User: The target is a bacterial HNH domain-containing protein.

Target sequence: MFASPEREAGMIGEYECELCERIVGEVTKHHLIPRTRHSNKKNKKEFDRTEVRTRLALFCRPCHKQVHAVLTEKQLERDYNTLDFLKEHEEIAKFIAWIKTKPAGTQVTVRTNKKKGR

Starting nanobody, numbered sequentially like the target: EVQLQASGGGFVQPGGSLRLSCAASGSLLRVGAVGWFRQAPGKEREFVSAIETVGGSESYYADSVKGRFTISRDNSKNTVYLQMNSLRAEDTATYYCAPGSRLYGRGAEDYWGQGTQVTVSS

Here is the predicted structure of the unmutated complex.
């Protein structure tokens, strides 16, 4: 199991999720440039270490989980490294529309497209 | 989405000091970090400093300002401060602040507001 944002300790309080915009009791930090990708040769001059550390968004746990379920770290680094690009992604946009109709404490159900038995 | 407004710029002599303020329209707890960029005429924008606004107070500085500038936050006032000491002519620029999610990328300037002018001149 990779170390992932889903296992990061959440910050408890009253926050706005920057992806779904609900007011929620817990958020985690999402690095828009995944920290494990910042030093590869192709991205060396485009994303310095300071950008990787400071380009942060606060996501509630369901949104954070969904983003990493839908997108690889390579895709996040290359194609979806801004909030606007994330919100434009078809599957992310559908999830946002859905989660906005749910109470702040709603647990994310597992997506129906499971890999097991395929 | 929280709006951030930079203020506190002005004219100062080399070696002088200024303190910039970045005031949020709502709670700083609605963003993960606040950062400062600056842009001089004819130059690309340049990262200056950033601070995490939720959780710990980890701070970041560009090499060109490290040791001279200090970033801090006051969550009760929903404001981030940039204390600028030992100012030099090359610090002359318009200074902008923005949330961490909007520090970089397409359309970032839409979130930066008007900025505040710092002019260091004898």
């Amino acid at each position: 199991m990779f170390a992932s944002p889903e296992r990061e300790a959440g910050m408890i309080g009253e926050y706005e999720c920057e992806l779904c915009e609900r007011i929620v009791g817990e958020v985690t930090k999402h690095h828009l440039i995944p920290r494990t990708r910042h030093s590869n040769k192709k991205n060396k001059k485009e994303f310095d270490r300071t950008e990787v550390r400071t380009r942060l968004a606060l996501f509630c746990r369901p949104c954070h989980k969904q983003v990493h379920a839908v997108l690889t770290e390579k895709q996040l680094e290359r194609d979806y490294n801004t909030l606007d690009f994330l919100k434009e992604h078809e599957e992310i946009a559908k999830f946002i529309a859905w989660i906005k109709t749910k109470p702040a404490g709603t647990q994310v159900t597992v997506r129906t497209n499971k890999k097991k038995g395929r | 989405e929280v709006q951030l407004q930079a203020s506190g710029g002005g004219f100062v002599q080399p070696g002088g000091s200024l303190r910039l303020s970045c005031a949020a329209s709502g709670s700083l707890l609605r963003v993960g970090a606040v950062g400062w960029f600056r842009q001089a005429p004819g130059k690309e924008r340049e990262f200056v400093s950033a601070i995490e606004t939720v959780g710990g107070s980890e701070s970041y500085y560009a090499d060109s300002v490290k040791g001279r500038f200090t970033i801090s936050r006051d969550n009760s006032k929903n404001t981030v401060y940039l204390q600028m000491n030992s100012l030099r002519a090359e610090d002359t620029a318009t200074y902008y602040c923005a949330p961490g999610s909007r520090l970089y990328g397409r359309g970032a300037e839409d979130y930066w507001g008007q900025g505040t002018q710092v002019t260091v001149s004898s």

All structures and effects on binding described here are computed predictions, not laboratory measurements.

What does A50→L do in the nanobody's CDR2, where alanine rests against the target's T54?

Advisor: It is predicted to boost binding, so this design becomes the parent sequence. Leucine still touches T54, while the binder's Y104 replaces L103 in packing against that threonine. A closer fit is possible, but the contacts show no clear cause.

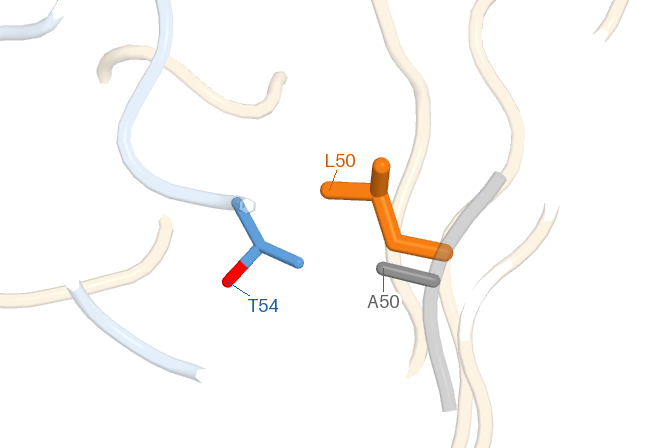
A50→L beside target T54, with the old side chain gray, the new one orange and the target's residues blue. The close-ups each come from a single predicted structure, whose polar contacts are dashed; some don't hold up in repeat predictions, and the text doesn't count them.

User: What about R30→W + G32→A + A33→V + G55→E? R30 lies against target Y15, E16 and I23. G32 grazes target L58, A33 grazes L56, and G55 has no steady partner.

Advisor: The modelled interaction gets stronger, and all four mutations carry forward. W30 keeps arginine's contacts and adds a hydrogen bond to the target's E14 backbone. A32 packs against target L56 and L58, V33 against T54 and L56, and E55 against M11. Better coverage of these largely nonpolar side chains may help, though no mutation can be credited alone.

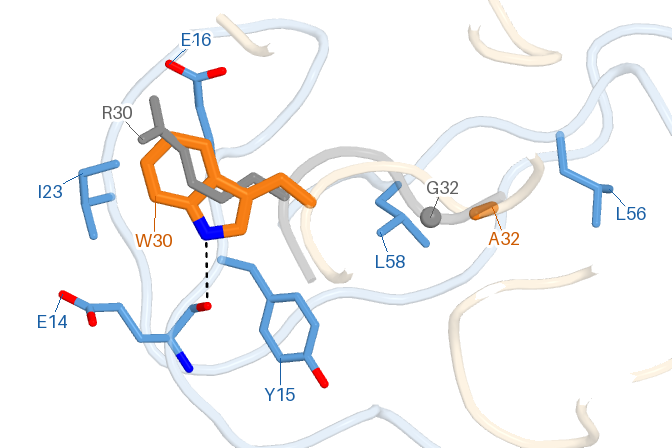
R30→W and G32→A with target E14, Y15, E16, I23, L56 and L58.

User: And L29→A + G105→A? L29 only brushes target Y15 and L58, and G105 brushes T82.

Advisor: This pair is expected to hurt, so the parent sequence stays. Both alanines remain marginal, with A105 also skimming target D84. The contacts don't explain the decline.

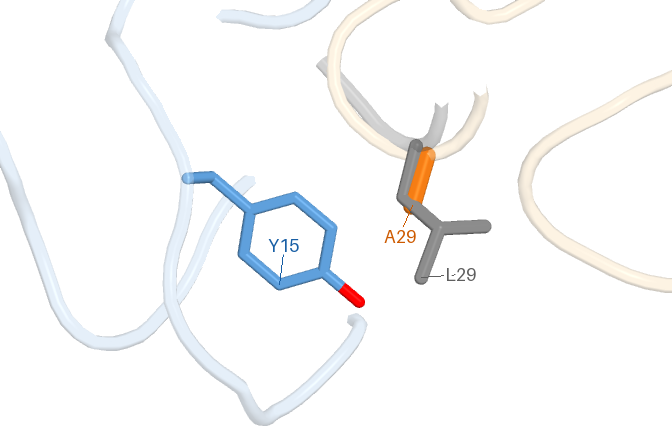
L29→A near target Y15.

User: How does W30→S + L50→A fare? W30 bonds to the target's E14 backbone and packs against Y15, E16 and I23, while L50 touches T54.

Advisor: Predicted affinity increases, making this the parent sequence. S30 makes only glancing contacts, and A50 still meets target T54. The binder's Y60 now packs against T54, Y104 hydrogen-bonds to it, and Y111 bonds to target D84, although salt bridges to target K29 and E88 disappear. The interface may settle differently around the smaller residues; evidently neither bulky one is essential.

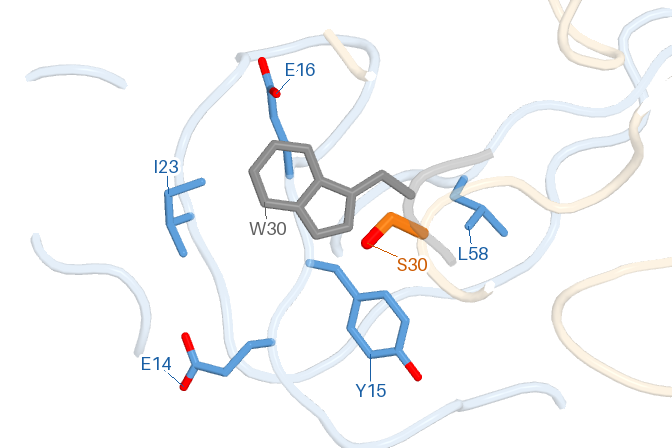
W30→S with target E14, Y15, E16, I23 and L58.

User: In CDR3, R102 packs against target L83 and forms a salt bridge with D84, near the like-charged K87. What happens with R102→H?

Advisor: The design is predicted to bind worse and is set aside. Histidine keeps the L83 contact but loses the salt bridge. Being shorter and mostly uncharged, it probably suits this acidic neighbor less well.

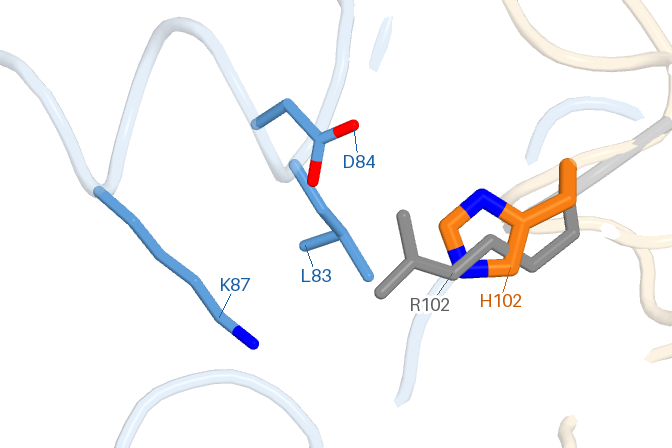
R102→H with target L83, D84 and K87.

User: E52 currently has no steady target contact. What does E52→D do?

Advisor: Predicted binding is essentially unchanged, and the parent sequence keeps E52. Aspartate forms a salt bridge with target K29, and the binder's S30 bonds to the target's E16 backbone. Added polar contacts need not bring a net gain, perhaps because they replace interactions with water.

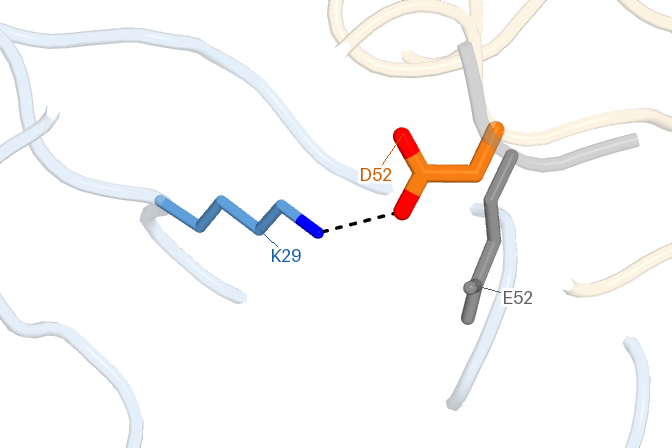
E52→D beside target K29.

User: What about R102→N + L103→G? R102 has its contacts with target L83 and D84, and L103 just grazes T54.

Advisor: Together they are predicted to diminish binding, so neither is kept. N102 packs against L83 and D84 and hydrogen-bonds to both backbones and the D84 side chain, while G103 makes no steady contact. These bonds may not replace arginine's charge, or glycine may loosen the loop.

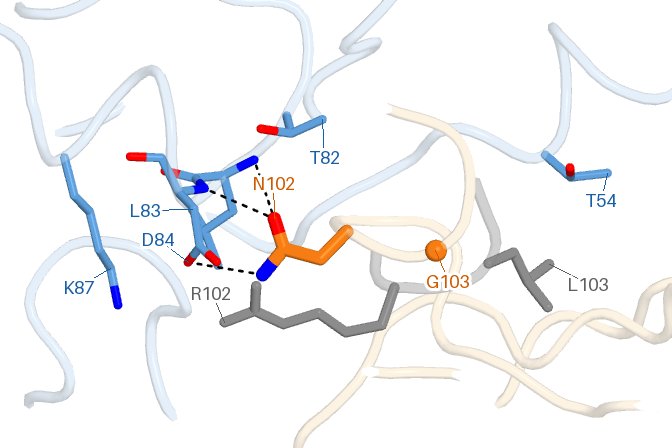
R102→N and L103→G with target T54, T82, L83, D84 and K87.

User: Y104 lies against target E51, T54 and R55 and hydrogen-bonds to T54. How does Y104→L compare?

Advisor: The modelled interaction gets much weaker, and tyrosine stays. Leucine touches E51 and makes a backbone hydrogen bond to R55, but loses T54 and the packing against R55. A broad ring tipped with a hydroxyl probably suits this polar patch better.

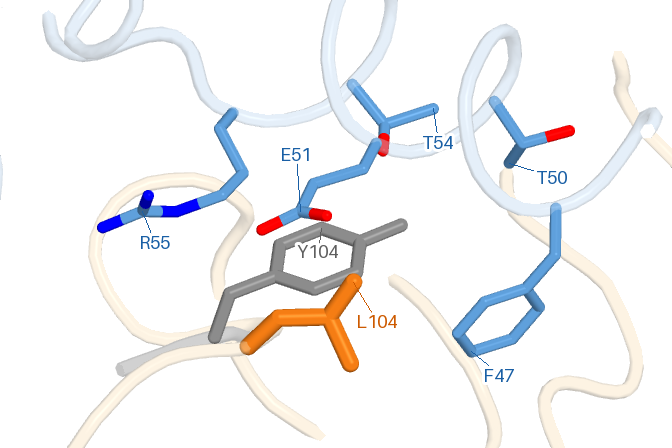
Y104→L with target F47, T50, E51, T54 and R55.

User: And A32→M + G100→P? A32 packs against target L56 and L58, while G100 skims T54, R55 and L56.

Advisor: This design is predicted to bind better and becomes the parent sequence. M32 spreads across target K29, L56, A57 and L58, with a backbone hydrogen bond to E18. P100 packs against target T54 and makes a backbone bond to R55. The binder's L29 gains contacts with target Y15 and E16, while R102 loses its D84 salt bridge. Methionine plausibly fills space and proline may stiffen CDR3, but their contributions aren't separated here.

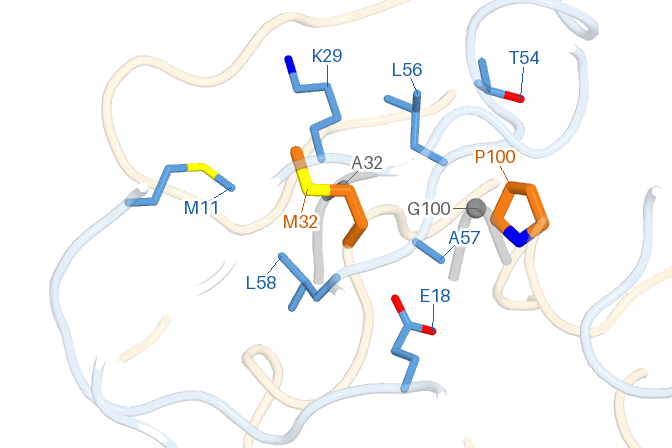
A32→M and G100→P with target M11, E18, K29, T54, L56, A57 and L58.

User: V33 sits against target T54 and L56. What does V33→L do?

Advisor: Predicted affinity decreases sharply, so valine remains. Leucine touches the same residues, but the binder's L29 loses its hold on target Y15 and E16. The longer side chain may push CDR1 out of position.

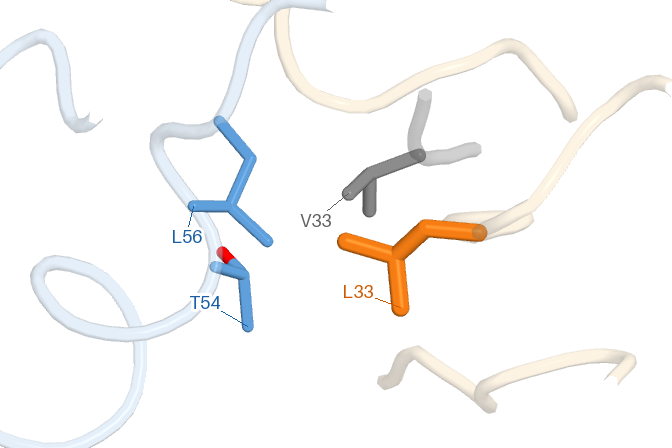
V33→L with target T54 and L56.

User: What of L29→S? Leucine now packs against target Y15 and shares a backbone hydrogen bond with E16.

Advisor: It is expected to hurt binding and is not adopted. Serine still touches Y15, but the backbone bond is gone. Leucine's shape may help hold the loop where that bond can form.

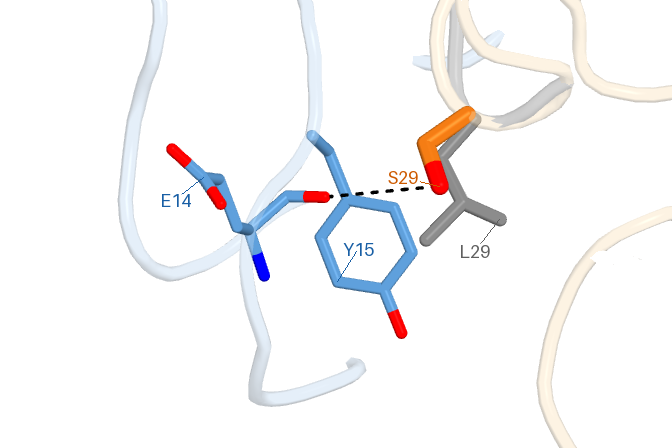
L29→S near target E14 and Y15.

User: How about M32→G, at the residue that bonds to target E18 and covers K29, L56, A57 and L58?

Advisor: The design is predicted to bind far worse, and M32 stays. Glycine merely brushes L58, and the binder's L29 and S30 lose contacts with target E16. This single mutation suggests that methionine both fills the surface and steadies CDR1.

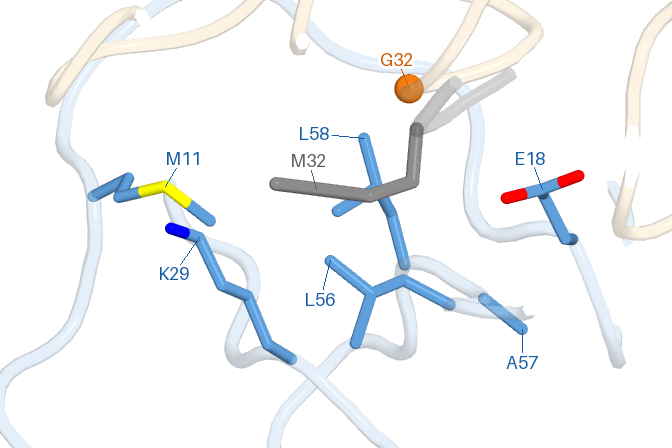
M32→G with target M11, E18, K29, L56, A57 and L58.

User: Consider L29→I + S101→R + R102→K + R106→K. L29 holds target Y15 and E16. S101 bonds to target E18 and touches A57 and L83, while R102 now pairs with E18 and touches L83. R106 contacts target D84, F85 and E88.

Advisor: The combination is predicted to diminish binding greatly and is dropped. R101 forms a salt bridge with E18, but I29 and K102 have no steady contacts. K106 keeps only a backbone bond to D84, losing the F85 packing and E88 salt bridge. Preserving charge seems insufficient, though the blame can't be divided.

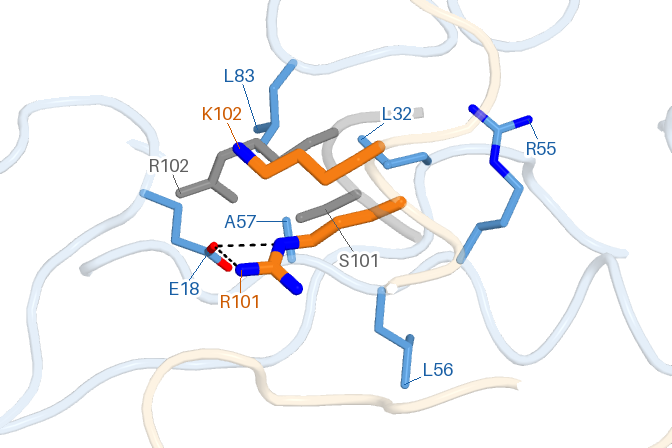
S101→R and R102→K with target E18, L32, R55, L56, A57 and L83.

User: What happens with A50→Q + S101→H? A50 touches target T54, and S101 meets E18, A57 and L83.

Advisor: Predicted affinity decreases steeply, leaving the parent sequence in place. No reliable bound arrangement emerges, so the new contacts are unknown. Crowding by either larger residue is only a guess.

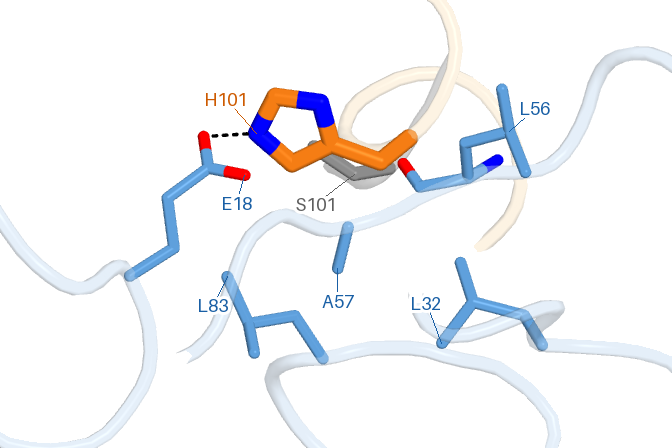
S101→H with target E18, L32, L56, A57 and L83.

User: And A50→H + L103→H? Alongside A50's contact with target T54, L103 makes a backbone hydrogen bond to target R55.

Advisor: The modelled interaction becomes far weaker, and neither histidine is kept. The placement is again too uncertain to interpret. Position 50 accepted leucine earlier, so if it is responsible, polarity or shape may matter more than size alone.

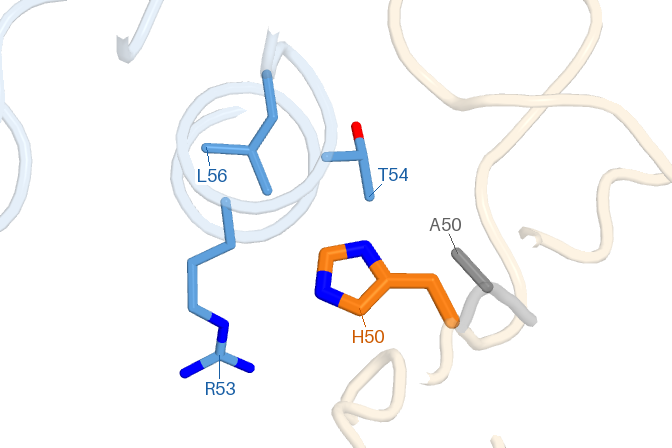
A50→H with target R53, T54 and L56.

User: What does L103→Q + G107→D do? Their backbones bond to target R55 and D84, respectively.

Advisor: The pair is expected to hurt, so the parent sequence stands. Q103 keeps its bond, but D107 loses glycine's and puts a negative charge near D84. The binder's S101 also loses target E18 and A57. Repulsion is a plausible cause, although glutamine may contribute.

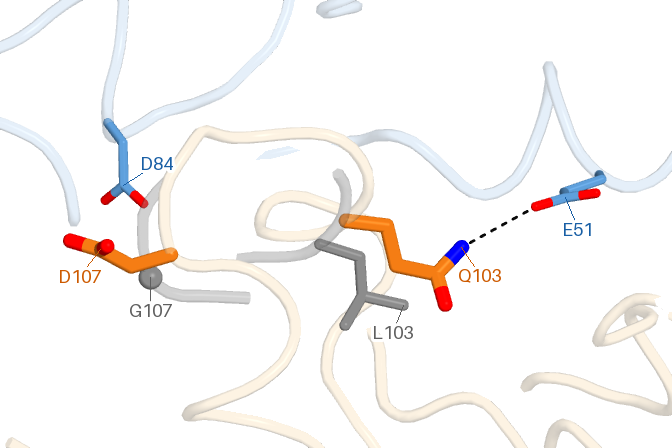
L103→Q and G107→D with target E51 and D84.

User: How does L29→F + Y104→E + G105→L + G107→F fare? L29 holds target Y15 and E16, and Y104 bonds to E51 and packs against it and R55. G105 skims target T82 and D84, and G107 bonds to D84.

Advisor: It is predicted to bind much worse and is not retained. F29 keeps only Y15, E104 moves to target F85, and F107 merely grazes target E46. L105 gains packing against target I33, F47, R55 and N81. CDR3 appears to rearrange, and losing tyrosine probably contributes, as Y104→L suggests.

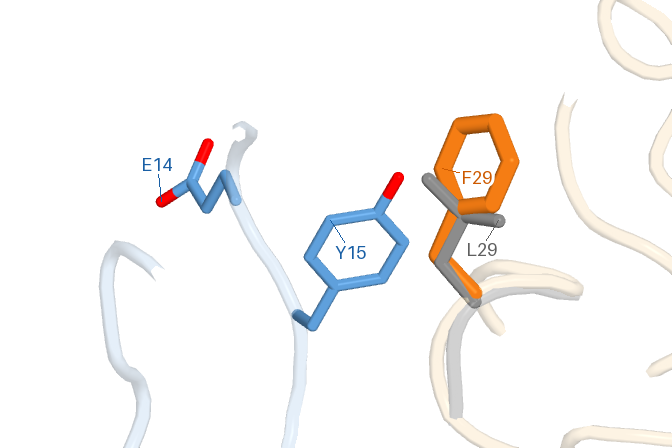
L29→F near target E14 and Y15.

User: Which design is best overall, and what does this target want?

Advisor: The best carries R30→S + G32→M + A33→V + G55→E + G100→P. It is predicted to bind far better than the starting nanobody, with a confidently modelled interface.

Its sequence is: EVQLQASGGGFVQPGGSLRLSCAASGSLLSVMVVGWFRQAPGKEREFVSAIETVEGSESYYADSVKGRFTISRDNSKNTVYLQMNSLRAEDTATYYCAPPSRLYGRGAEDYWGQGTQVTVSS

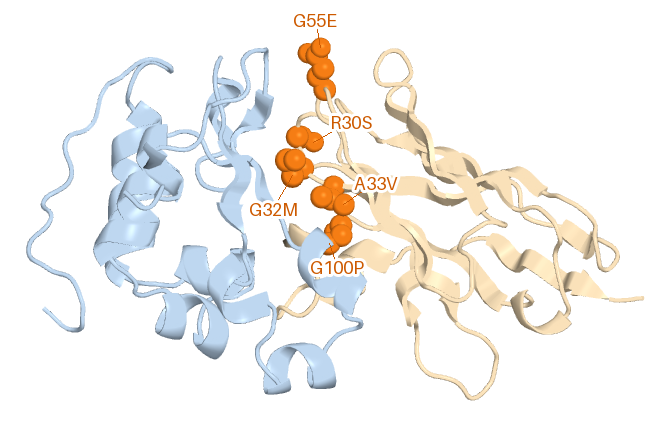
The final complex, with the target pale blue, the binder pale orange and side chains that differ from the start as orange spheres.

The predictions favor close nonpolar packing over the target's T54 to L58 stretch, from a long, flexible methionine at binder position 32, a compact valine at 33 and probably proline at 100. They favor tyrosine at 104 against target E51 and R55, leucine at 29 against Y15, and arginine at 102 near E18 or D84. With less direct evidence, they support a small serine at 101, arginine at 106 by target F85 and E88, and glycine at 107. Position 30 needs no bulk, and 52 accepts either acid.

They disfavor stripping the side chain from 32, lengthening 33, or removing the ring at 104. Designs with larger polar residues at 50 or an acid facing target D84 are also predicted to bind worse, though those mutations come only in combinations.